# Tuning a helical minibinder against a Listeria PepSY domain protein

The target is a PepSY domain-containing protein from Listeria.

Target sequence: SSNNSSTDSLQNKNFDMSYEDAVSAFKDKHSDAEISGVELEKNLGKYVYTIDGISNDNEYEMKFNADTKEQLSDETDRLDSEDAGGVEKANEKLDLDGIKTPQEAMDKAVSEQAGDVTSWTIERELDTTYYEVTVKQDNNKYDIKLNAKTLEVLQTEQDD

Starting binder sequence: GPEDLTISEIFALSLVRKARKQLRKIRRFLRYEHRHHRHHFSRGARRHLRQLMQRFRHLIRRMRHVWRTSRRPWLRAVMRVNYLRYLAKLRALQ

Folding the sequences together gives this model.
């Protein structure tokens, strides 16, 4: 048996704010940006969404409390010149159509590596949008990468 | 073509994005500390900066590893360029 049923695991939590709510709130503030990252993590007793977005010349990051929907931060950074002009935007923008749910992704990840889910992200590399689910067991952390549309396990890695 | 890559080679490309985001984190930390603690960093702040820098160095070393070991010439070229790029940015922080 495992301790992956802990009340602190993201796998066992429900939040008033969905990641789609967080993405929508982000787009209301930064309509010029494409979404380039979505993350949920447990941080200092809170459950926090981080939404990354990228425009031709700027990069944005917003954080939200997943329970209260409160905006916690909104940061803007100018891209370095080699990343600007839409270059990095084209590389990082996500395809969120047709992806499996975060719950499905977490369930798949825990079936591969038992433990408590401490965070998950949605990211893209080349044409692949993927979940990366972080699972903690004992003093070890494991990152499980899953195709976001099929949940095929793409990679399992122990985090240093 | 890119479809011939192994899964591990595809995710080697993510090292570049991770390094870019780690550098952003370091720059934000430095801006915050300089704005709010102009005379010196606390011991906790110095330790945190050291941890951020160690992670940045780790990502850069992983790019070097891919450059030195990949069997794909174009991936080697991409990793070499980005290794040298981020090594230069690391030096600029110091």
């Amino acid at each position: 048996s495992s301790n992956n049923s802990s009340t602190d695991s993201l796998q066992n939590k429900n939040f008033d704010m969905s990641y789609e709510d967080a993405v929508s709130a982000f787009k209301d503030k930064h309509s010029d940006a494409e979404i380039s990252g979505v993350e949920l993590e447990k941080n200092l007793g809170k459950y926090v969404y981080t939404i990354d977005g990228i425009s031709n010349d700027n990069e944005y990051e917003m954080k939200f409390n997943a329970d209260t929907k409160e905006q916690l931060s909104d940061e803007t950074d100018r891209l370095d010149s080699e990343d600007a002009g839409g270059v990095e935007k084209a590389n990082e923008k996500l395809d969120l159509d047709g992806i499996k749910t975060p719950q499905e992704a977490m369930d798949k990840a825990v079936s591969e590596q038992a433990g408590d889910v401490t965070s998950w992200t949605i990211e893209r590399e080349l044409d692949t949008t993927y979940y990366e689910v972080t699972v903690k067991q004992d003093n070890n952390k494991y990152d499980i990468k899953l195709n976001a549309k099929t949940l095929e396990v793409l990679q399992t890695e122990q985090d240093d | 073509g890119p479809e011939d890559l192994t899964i591990s080679e595809i995710f080697a490309l993510s090292l570049v994005r991770k390094a870019r985001k780690q550098l952003r984190k370091i720059r934000r930390f430095l801006r915050y500390e300089h704005r709010h603690h102009r005379h010196h960093f606390s011991r906790g702040a110095r330790r945190h900066l050291r941890q951020l820098m160690q992670r940045f160095r780790h990502l850069i070393r992983r790019m070097r590893h891919v450059w030195r070991t990949s069997r794909r010439p174009w991936l080697r070229a991409v990793m070499r360029v980005n290794y040298l790029r981020y090594l230069a940015k690391l030096r600029a922080l110091q």

Every structure and binding outcome here is a computer prediction, and none has been measured.

## The early turns of helix 1 and support from helix 3

The first variant carries the mutations F11Y and K89Y. In the starting binder, Phe11 on helix 1 rests against the target's Tyr130, Lys145 and Leu154, while Lys89 on helix 3 forms salt bridges with the target's Asp80 and Glu82. My read on this pair is that it probably makes no real difference to predicted affinity.

The binder does adopt a different pose, in which Tyr11 lies against target Glu125 and Tyr89 has no lasting partner. The new arrangement may compensate for the lost contacts, so the tie does not show that they were dispensable in the old one. The starting design remains the incumbent, the best design so far and the one on which the next variant is built.

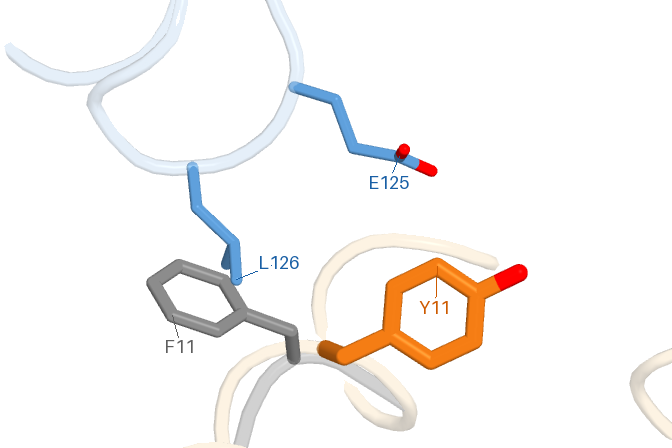
F11Y near target Glu125 and Leu126, with the old binder laid onto the new pose, the old side chain in gray, the new one in orange and target residues in blue. Dashes in these pictures mark polar contacts in a single prediction; only those that persist from model to model count as bonds in the text.

Next come A12Q and S14A, both on helix 1. Ala12 has no stable contact with the target, and Ser14 only grazes target Glu125. If the binder takes on these mutations, its engagement with the target is predicted to be enhanced.

Gln12 still has no regular partner, and Ala14 grazes Glu125 as serine did, so the contacts do not explain the gain. Alanine favors a helix more than serine does and may steady this segment, but neither mutation is tested alone. Both are carried forward in the new incumbent.

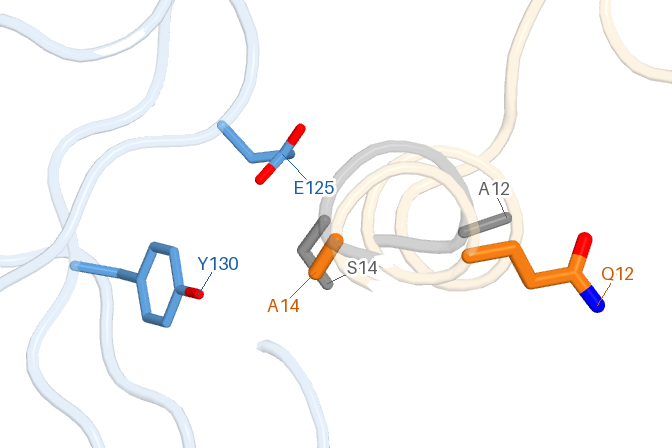
S14A and A12Q, shown with target Glu125 and Tyr130.

The binder is now changed by L13F and R17Q. Leu13 sits against target Glu125 and Leu126. One helical turn along, Arg17 lies against the target's Glu92 and Glu123, makes salt bridges with Glu123 and Glu125, and hydrogen bonds to Tyr130. What follows for modelled binding is impairment.

Phe13 keeps the same neighbors as leucine. Gln17 still touches target Glu92 and hydrogen bonds to the target's Glu125 and Arg124 backbone, but a neutral amide cannot form salt bridges. Farther along the helix, Lys21 loses its bridge to target Asp52, and Arg24 its bridge to target Glu61. Removing a positive charge from among several carboxylates is the likelier cause, although the bulkier Phe13 may contribute. The incumbent stays.

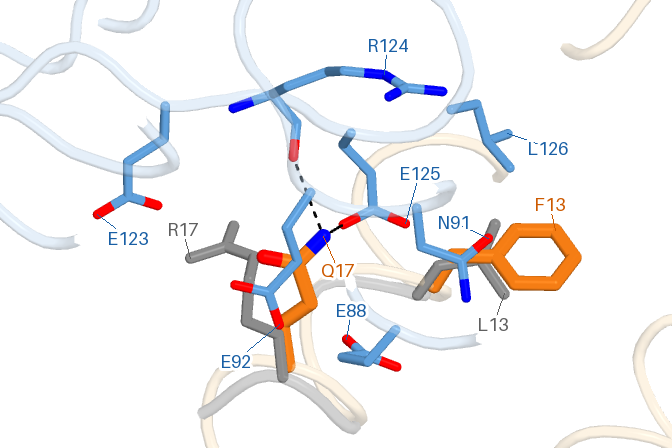
R17Q and L13F among target residues including Glu92, Glu123, Arg124, Glu125 and Leu126.

The following variant combines A14R with K89E. Ala14 makes only glancing contact with target Glu125, and Lys89 pairs with target Asp80 and Glu82. Here my read is a large loss in predicted affinity.

Arg14 gains a salt bridge to target Glu125, but Glu89 holds on to nothing and the pose shifts. Leu13 leaves target Leu126, and Arg17 exchanges target Glu123 for a bridge to Glu92. The binder's Arg20 and Arg62 also gain bridges, to target Asp83 and Glu157 respectively, so new salt bridges alone are no sign of progress. Plausibly, the target's acids repel Glu89 while the long Arg14 pushes helix 1 out of position. Neither mutation is kept.

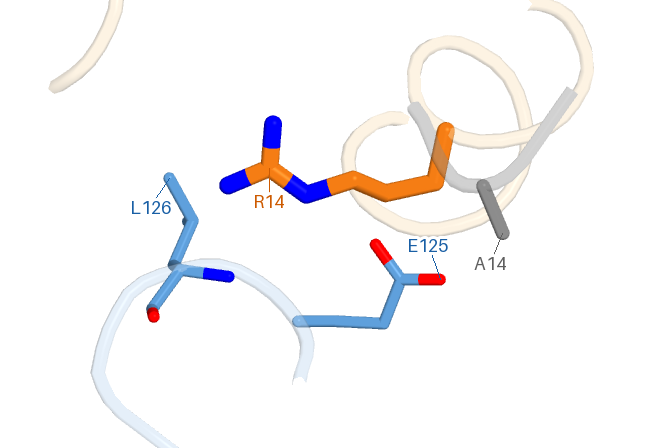
A14R beside target Glu125 and Leu126.

## Helix 1, from the target's Asp80 loop to its Tyr130 strand

R27Y and Y86H alter binder residues that face the same acidic stretch. Arg27, on helix 1, forms a salt bridge with target Asp80, and Tyr86, on helix 3, brushes target Asp83. With these mutations, the binder's engagement is expected to be impaired.

Neither Tyr27 nor His86 keeps a stable contact, and the pose shifts. The binder's Lys18 picks up target Glu123 and Glu132, and its Lys21 picks up Glu92. Meanwhile Leu13, Arg17 and Arg20 lose their close fit against target Leu126, Glu123 and Glu88, respectively. The Arg27 bridge may help hold the whole helix in register, though Y86H could share the blame. The incumbent is unchanged.

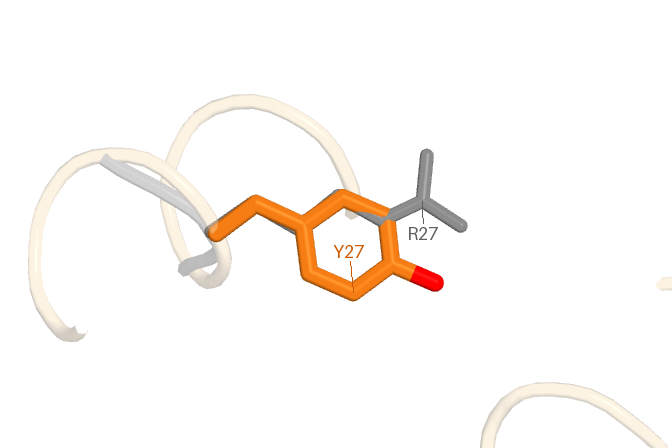
R27Y, with the old binder laid onto the new pose and no target residue near enough to draw.

R27Y appears again, now with A14E. In the incumbent, Arg27 pairs with target Asp80 and Ala14 lightly touches target Glu125. What follows for predicted binding is severe impairment.

In a shifted pose, Glu14 hydrogen bonds to target Tyr130 and bridges to target Lys145, but it also sits near the like charge of target Glu132. Tyr27 again finds no partner. The binder's Arg35 gains a bridge to target Glu75, while Arg24 loses target Asp52 and Glu61, and Lys89 loses target Glu82. Since R27Y fares worse here than alongside Y86H, glutamate at position 14 probably carries a cost of its own. The variant is dropped.

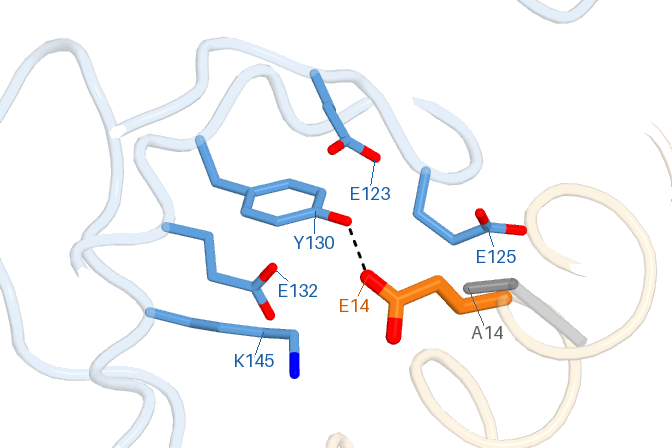
A14E with target Glu123, Glu125, Tyr130, Glu132 and Lys145.

F11Y and A14D lie about a turn apart on helix 1. The incumbent's Phe11 nestles against target Tyr130, Lys145, Leu154 and Gln155, and Ala14 skims target Glu125. My read on the pair is a steep fall in computed affinity.

No reliable pose emerges, so there are no new contacts to interpret. Aspartate is a poor helix former and would bring negative charge close to target Glu125, which makes it a reasonable suspect. F11Y was tolerated earlier, but with a different partner mutation and pose, so it cannot be cleared. The incumbent holds.

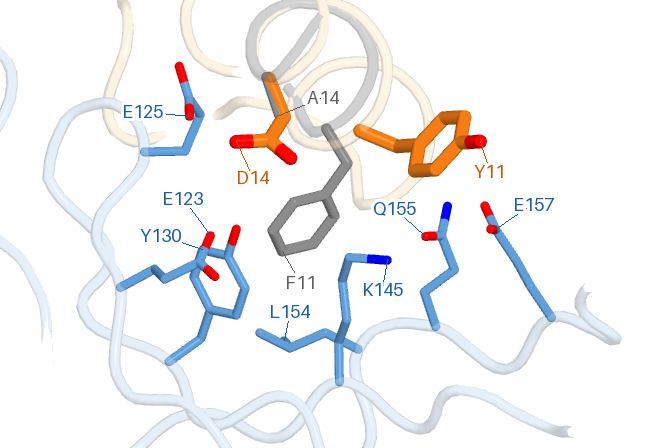
F11Y and A14D laid onto the earlier design's pose, near target residues including Glu125, Tyr130, Lys145 and Leu154.

Another helix 1 variant pairs F11L with K25D. Phe11 covers the target patch of Tyr130, Lys145, Leu154 and Gln155, whereas Lys25 has no consistent target contact. If the binder takes on these mutations, its modelled engagement will likely be enhanced.

Leu11 retains target Tyr130, Lys145 and Gln155 but gives up Leu154. Asp25 makes no lasting contact, and Arg24 loses its bridge to target Asp52. These contacts offer no clear reason for the gain. Leucine may fit the patch more comfortably, or Asp25 may ease repulsion within a very positive helix. Both mutations pass into the new incumbent, joining A12Q and S14A.

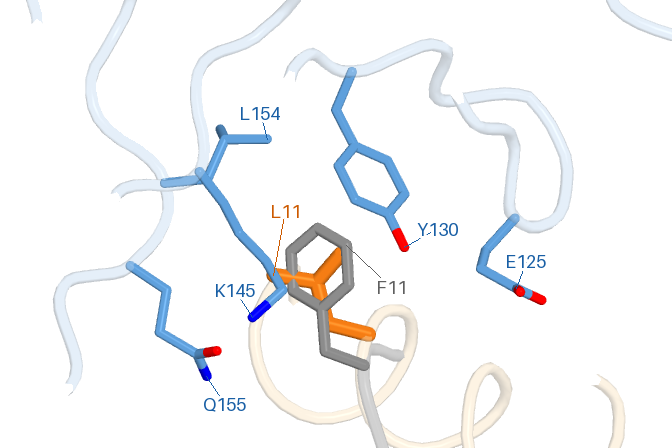
F11L with target Glu125, Tyr130, Lys145, Leu154 and Gln155.

## Around target Glu125 and along the acidic strands

The binder is next changed by L13E and A14P. In this incumbent, Leu13 leans on target Leu126 and Ala14 fits against target Glu125. The predicted consequence is a large impairment of binding.

The complex has no dependable pose, so any explanation rests on general chemistry. Glutamate replaces a hydrophobic contact with a negative charge beside an acidic surface. Proline lacks the backbone hydrogen needed for helical hydrogen bonding and tends to kink a helix. Either could be enough, and neither is retained.

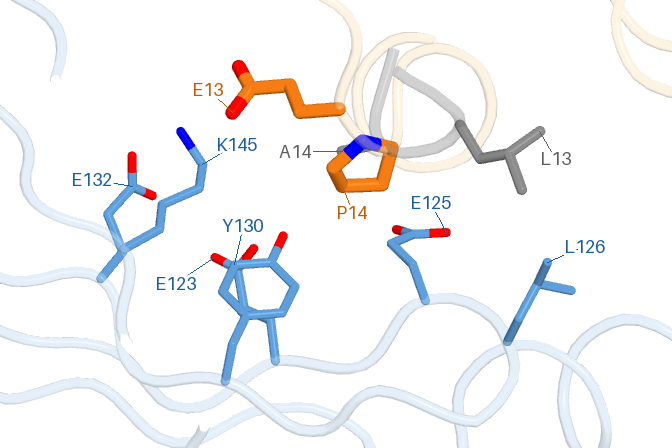
L13E and A14P laid onto the earlier design's pose, with target residues including Glu123, Glu125, Leu126 and Tyr130.

A14L and R17Y change neighbors on the same face of helix 1. Ala14 rests on target Glu125, while Arg17 bridges to the target's Glu123 and Glu125, touches Glu92 and hydrogen bonds to Tyr130. I read this variant as a major loss in expected affinity.

Again the binder cannot be placed with confidence. Tyrosine can donate a hydrogen bond but has no positive charge to offer the glutamates, and leucine may be too large for the space alanine occupies. The incumbent stands.

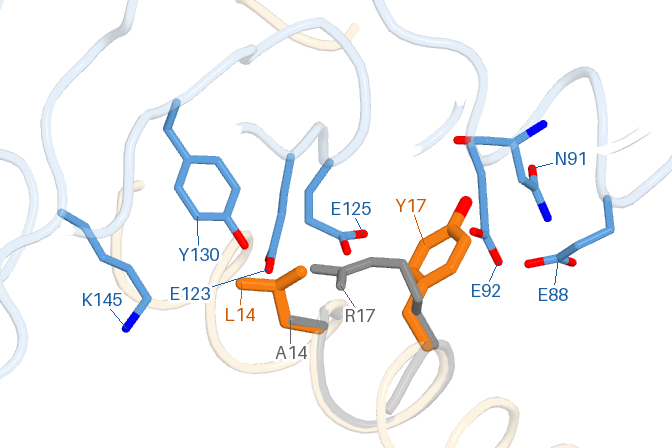
R17Y and A14L laid onto the earlier design's pose, near target Glu92, Glu123, Glu125 and Tyr130.

R24K and R31Q lie farther along helix 1, opposite the target's acidic strands. Arg24 runs against target Glu59 and Asp77 and forms salt bridges with Glu59 and Glu61, and Arg31 pairs with target Asp77. If the binder adopts both mutations, its engagement is predicted to be greatly impaired.

There is no trustworthy pose to inspect. Lysine preserves the charge at position 24 but lacks arginine's broad, flat guanidinium group, which can span neighboring carboxylates. Glutamine removes the charge at position 31 altogether. The loss could reflect shape, charge or both, and the incumbent keeps its arginines.

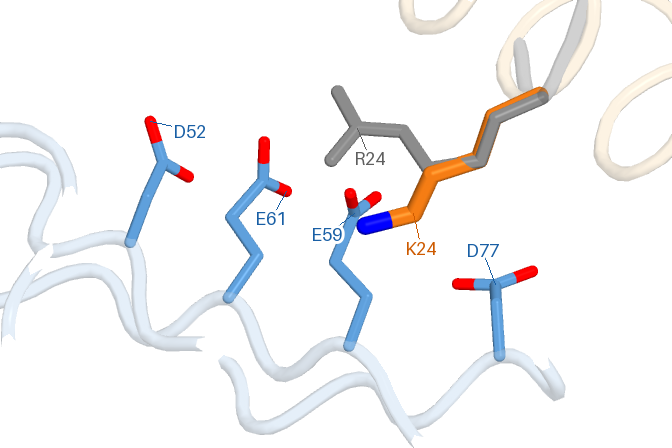
R24K laid onto the earlier design's pose, with target Asp52, Glu59, Glu61 and Asp77.

L13N and K89D change separate parts of the interface. Leu13 makes a hydrophobic contact with target Leu126, and Lys89 reaches from helix 3 to target Asp80 and Glu82. What follows for computed binding is a sharp decline.

The binder takes a different pose in which neither Asn13 nor Asp89 stays in touch with the target. Polar asparagine is probably a poor partner for Leu126, and aspartate would face acids in the original pose. Variants with glutamate or aspartate at position 89 fare far worse while the tyrosine variant ties, which suggests that reversing this charge costs more than removing it. Each has a second mutation, however, so this remains an inference. The variant is set aside.

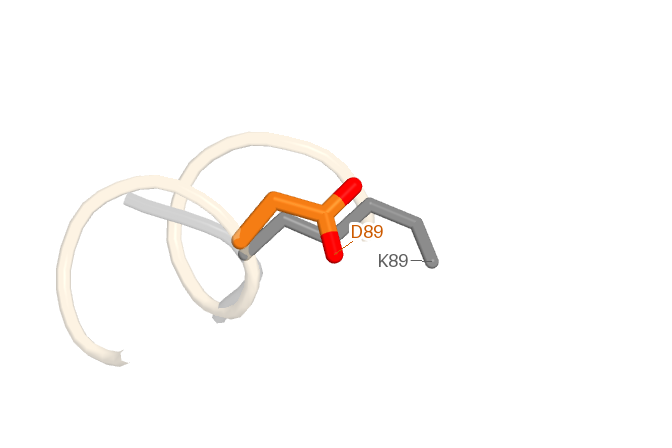
K89D, with the old binder laid onto the new pose and no target residue close enough to show.

## Binder position 17 and the margins of the interface

R17Y now comes with Y86H. Arg17 is held among target Glu92, Glu123, Glu125 and Tyr130, while Tyr86 only just reaches target Asp83. My read is a large drop in predicted affinity.

No convincing pose is found. R17Y has now accompanied a large loss with different partner mutations, which points toward the missing arginine and its salt bridges. Y86H also appeared in an earlier losing variant, so it may add to the damage. Neither is carried forward.

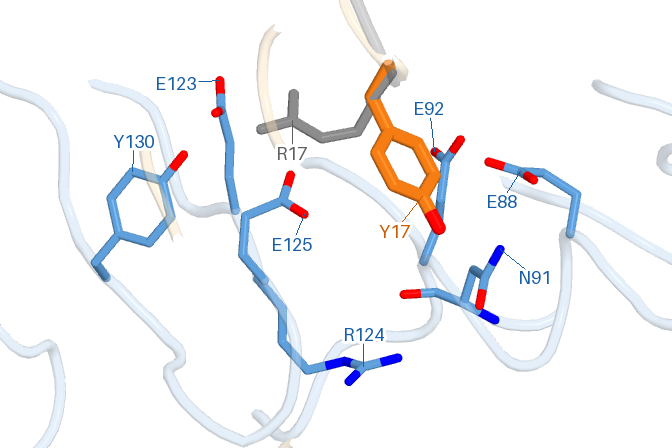
R17Y laid onto the earlier design's pose, among target residues including Glu92, Glu123, Glu125 and Tyr130.

The next variant joins L5K to R17W. Leu5, in the loop before helix 1, has only a faint contact with target Leu126, and Arg17 makes its bridges to target Glu123 and Glu125. With these mutations, engagement is expected to be severely impaired.

The pose is again too uncertain to give contacts. Tryptophan offers a large surface but, like glutamine and tyrosine, no positive charge. Every variant that replaces Arg17 does worse, consistent with a site that needs a cation more than it needs bulk. The effect of Lys5 cannot be separated out, and the incumbent remains.

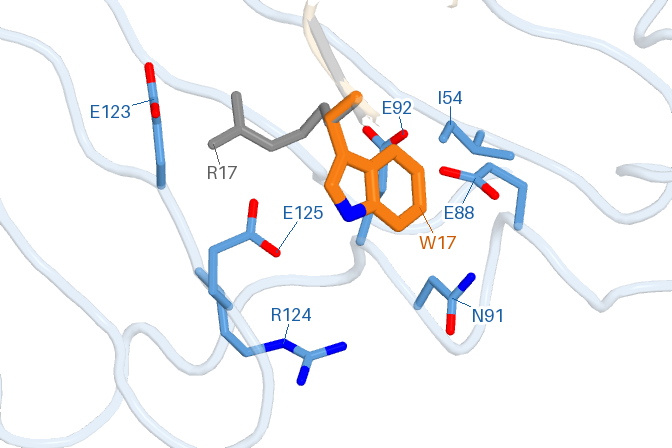
R17W laid onto the earlier design's pose, near target residues including Ile54, Glu92, Glu123 and Glu125.

The binder is changed by V16I on helix 1 and R61A on helix 2. Neither Val16 nor Arg61 has a persistent contact with the target. What follows for predicted binding is no net effect.

Ile16 and Ala61 likewise stay clear of the target. That an arginine can go with no evident cost suggests that the placement of positive charge matters more than its total. A tie does not displace the incumbent.

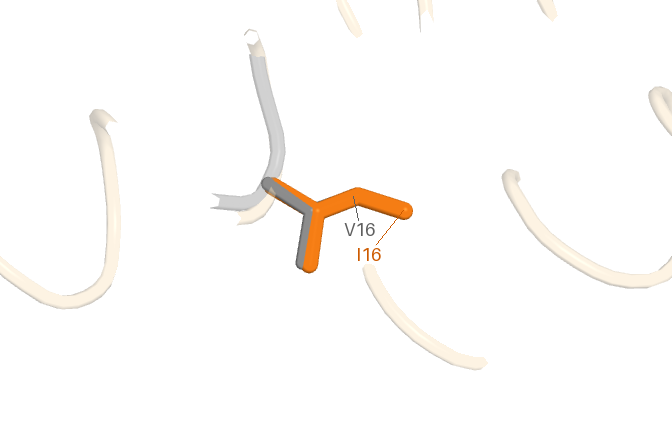
V16I, with no target residue near enough to be drawn.

## The whole interface

The best design overall is the F11L and K25D variant, which also inherits A12Q and S14A. Its predicted binding is far better than that of the starting design, and its interface is modelled with confidence.

Final binder sequence: GPEDLTISEILQLALVRKARKQLRDIRRFLRYEHRHHRHHFSRGARRHLRQLMQRFRHLIRRMRHVWRTSRRPWLRAVMRVNYLRYLAKLRALQ

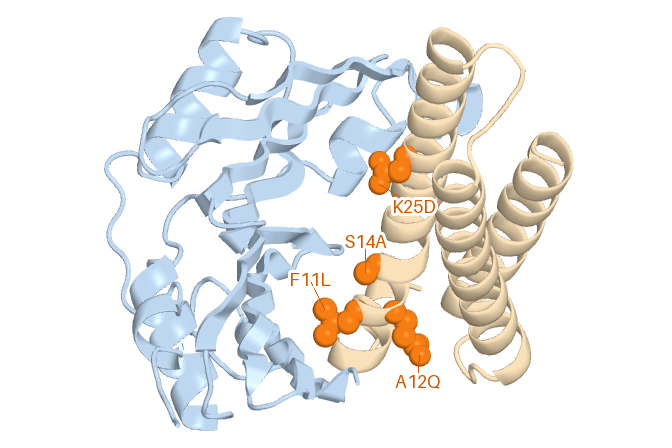
The final complex, with the target in pale blue, the binder in pale orange and the side chains that differ from the start as orange spheres.

The predictions favor a helix that lays a stripe of positive side chains across this target's acidic surface. Arg17 has the strongest support, bridging to target Glu123 and Glu125 and hydrogen bonding to Tyr130. The stripe continues with Arg24 at target Glu59 and Glu61, Arg27 at target Asp80, and Arg31 at target Asp77, while Lys89 on helix 3 meets target Asp80 and Glu82. Other binder residues contribute in the modelled structure but are never mutated: Arg20 pairs with target Glu59, Glu88 and Glu92, Lys21 with target Asp52, Arg28 with target Glu61 and Asp77, and Arg85 with target Glu82 and Asp83.

Near the start of helix 1, the predictions favor nonpolar side chains. Ile7 meets target Thr128 and Leu154, Ile10 and Leu13 cover target Leu126, and Leu11 rests on target Tyr130, Lys145 and Gln155. Position 14 appears to need a small, helix-friendly residue such as alanine against target Glu125.

Because every mutation comes with a partner, the cautions are inferences too. The predictions argue against neutral replacements for Arg17, large or charged residues or proline at position 14, polar residues at position 13, and acids at position 89. They also favor leaving the arginines at positions 24, 27 and 31 in place. The most room for change appears to be at binder positions 12, 16, 25 and 61, which have no lasting contact with the target.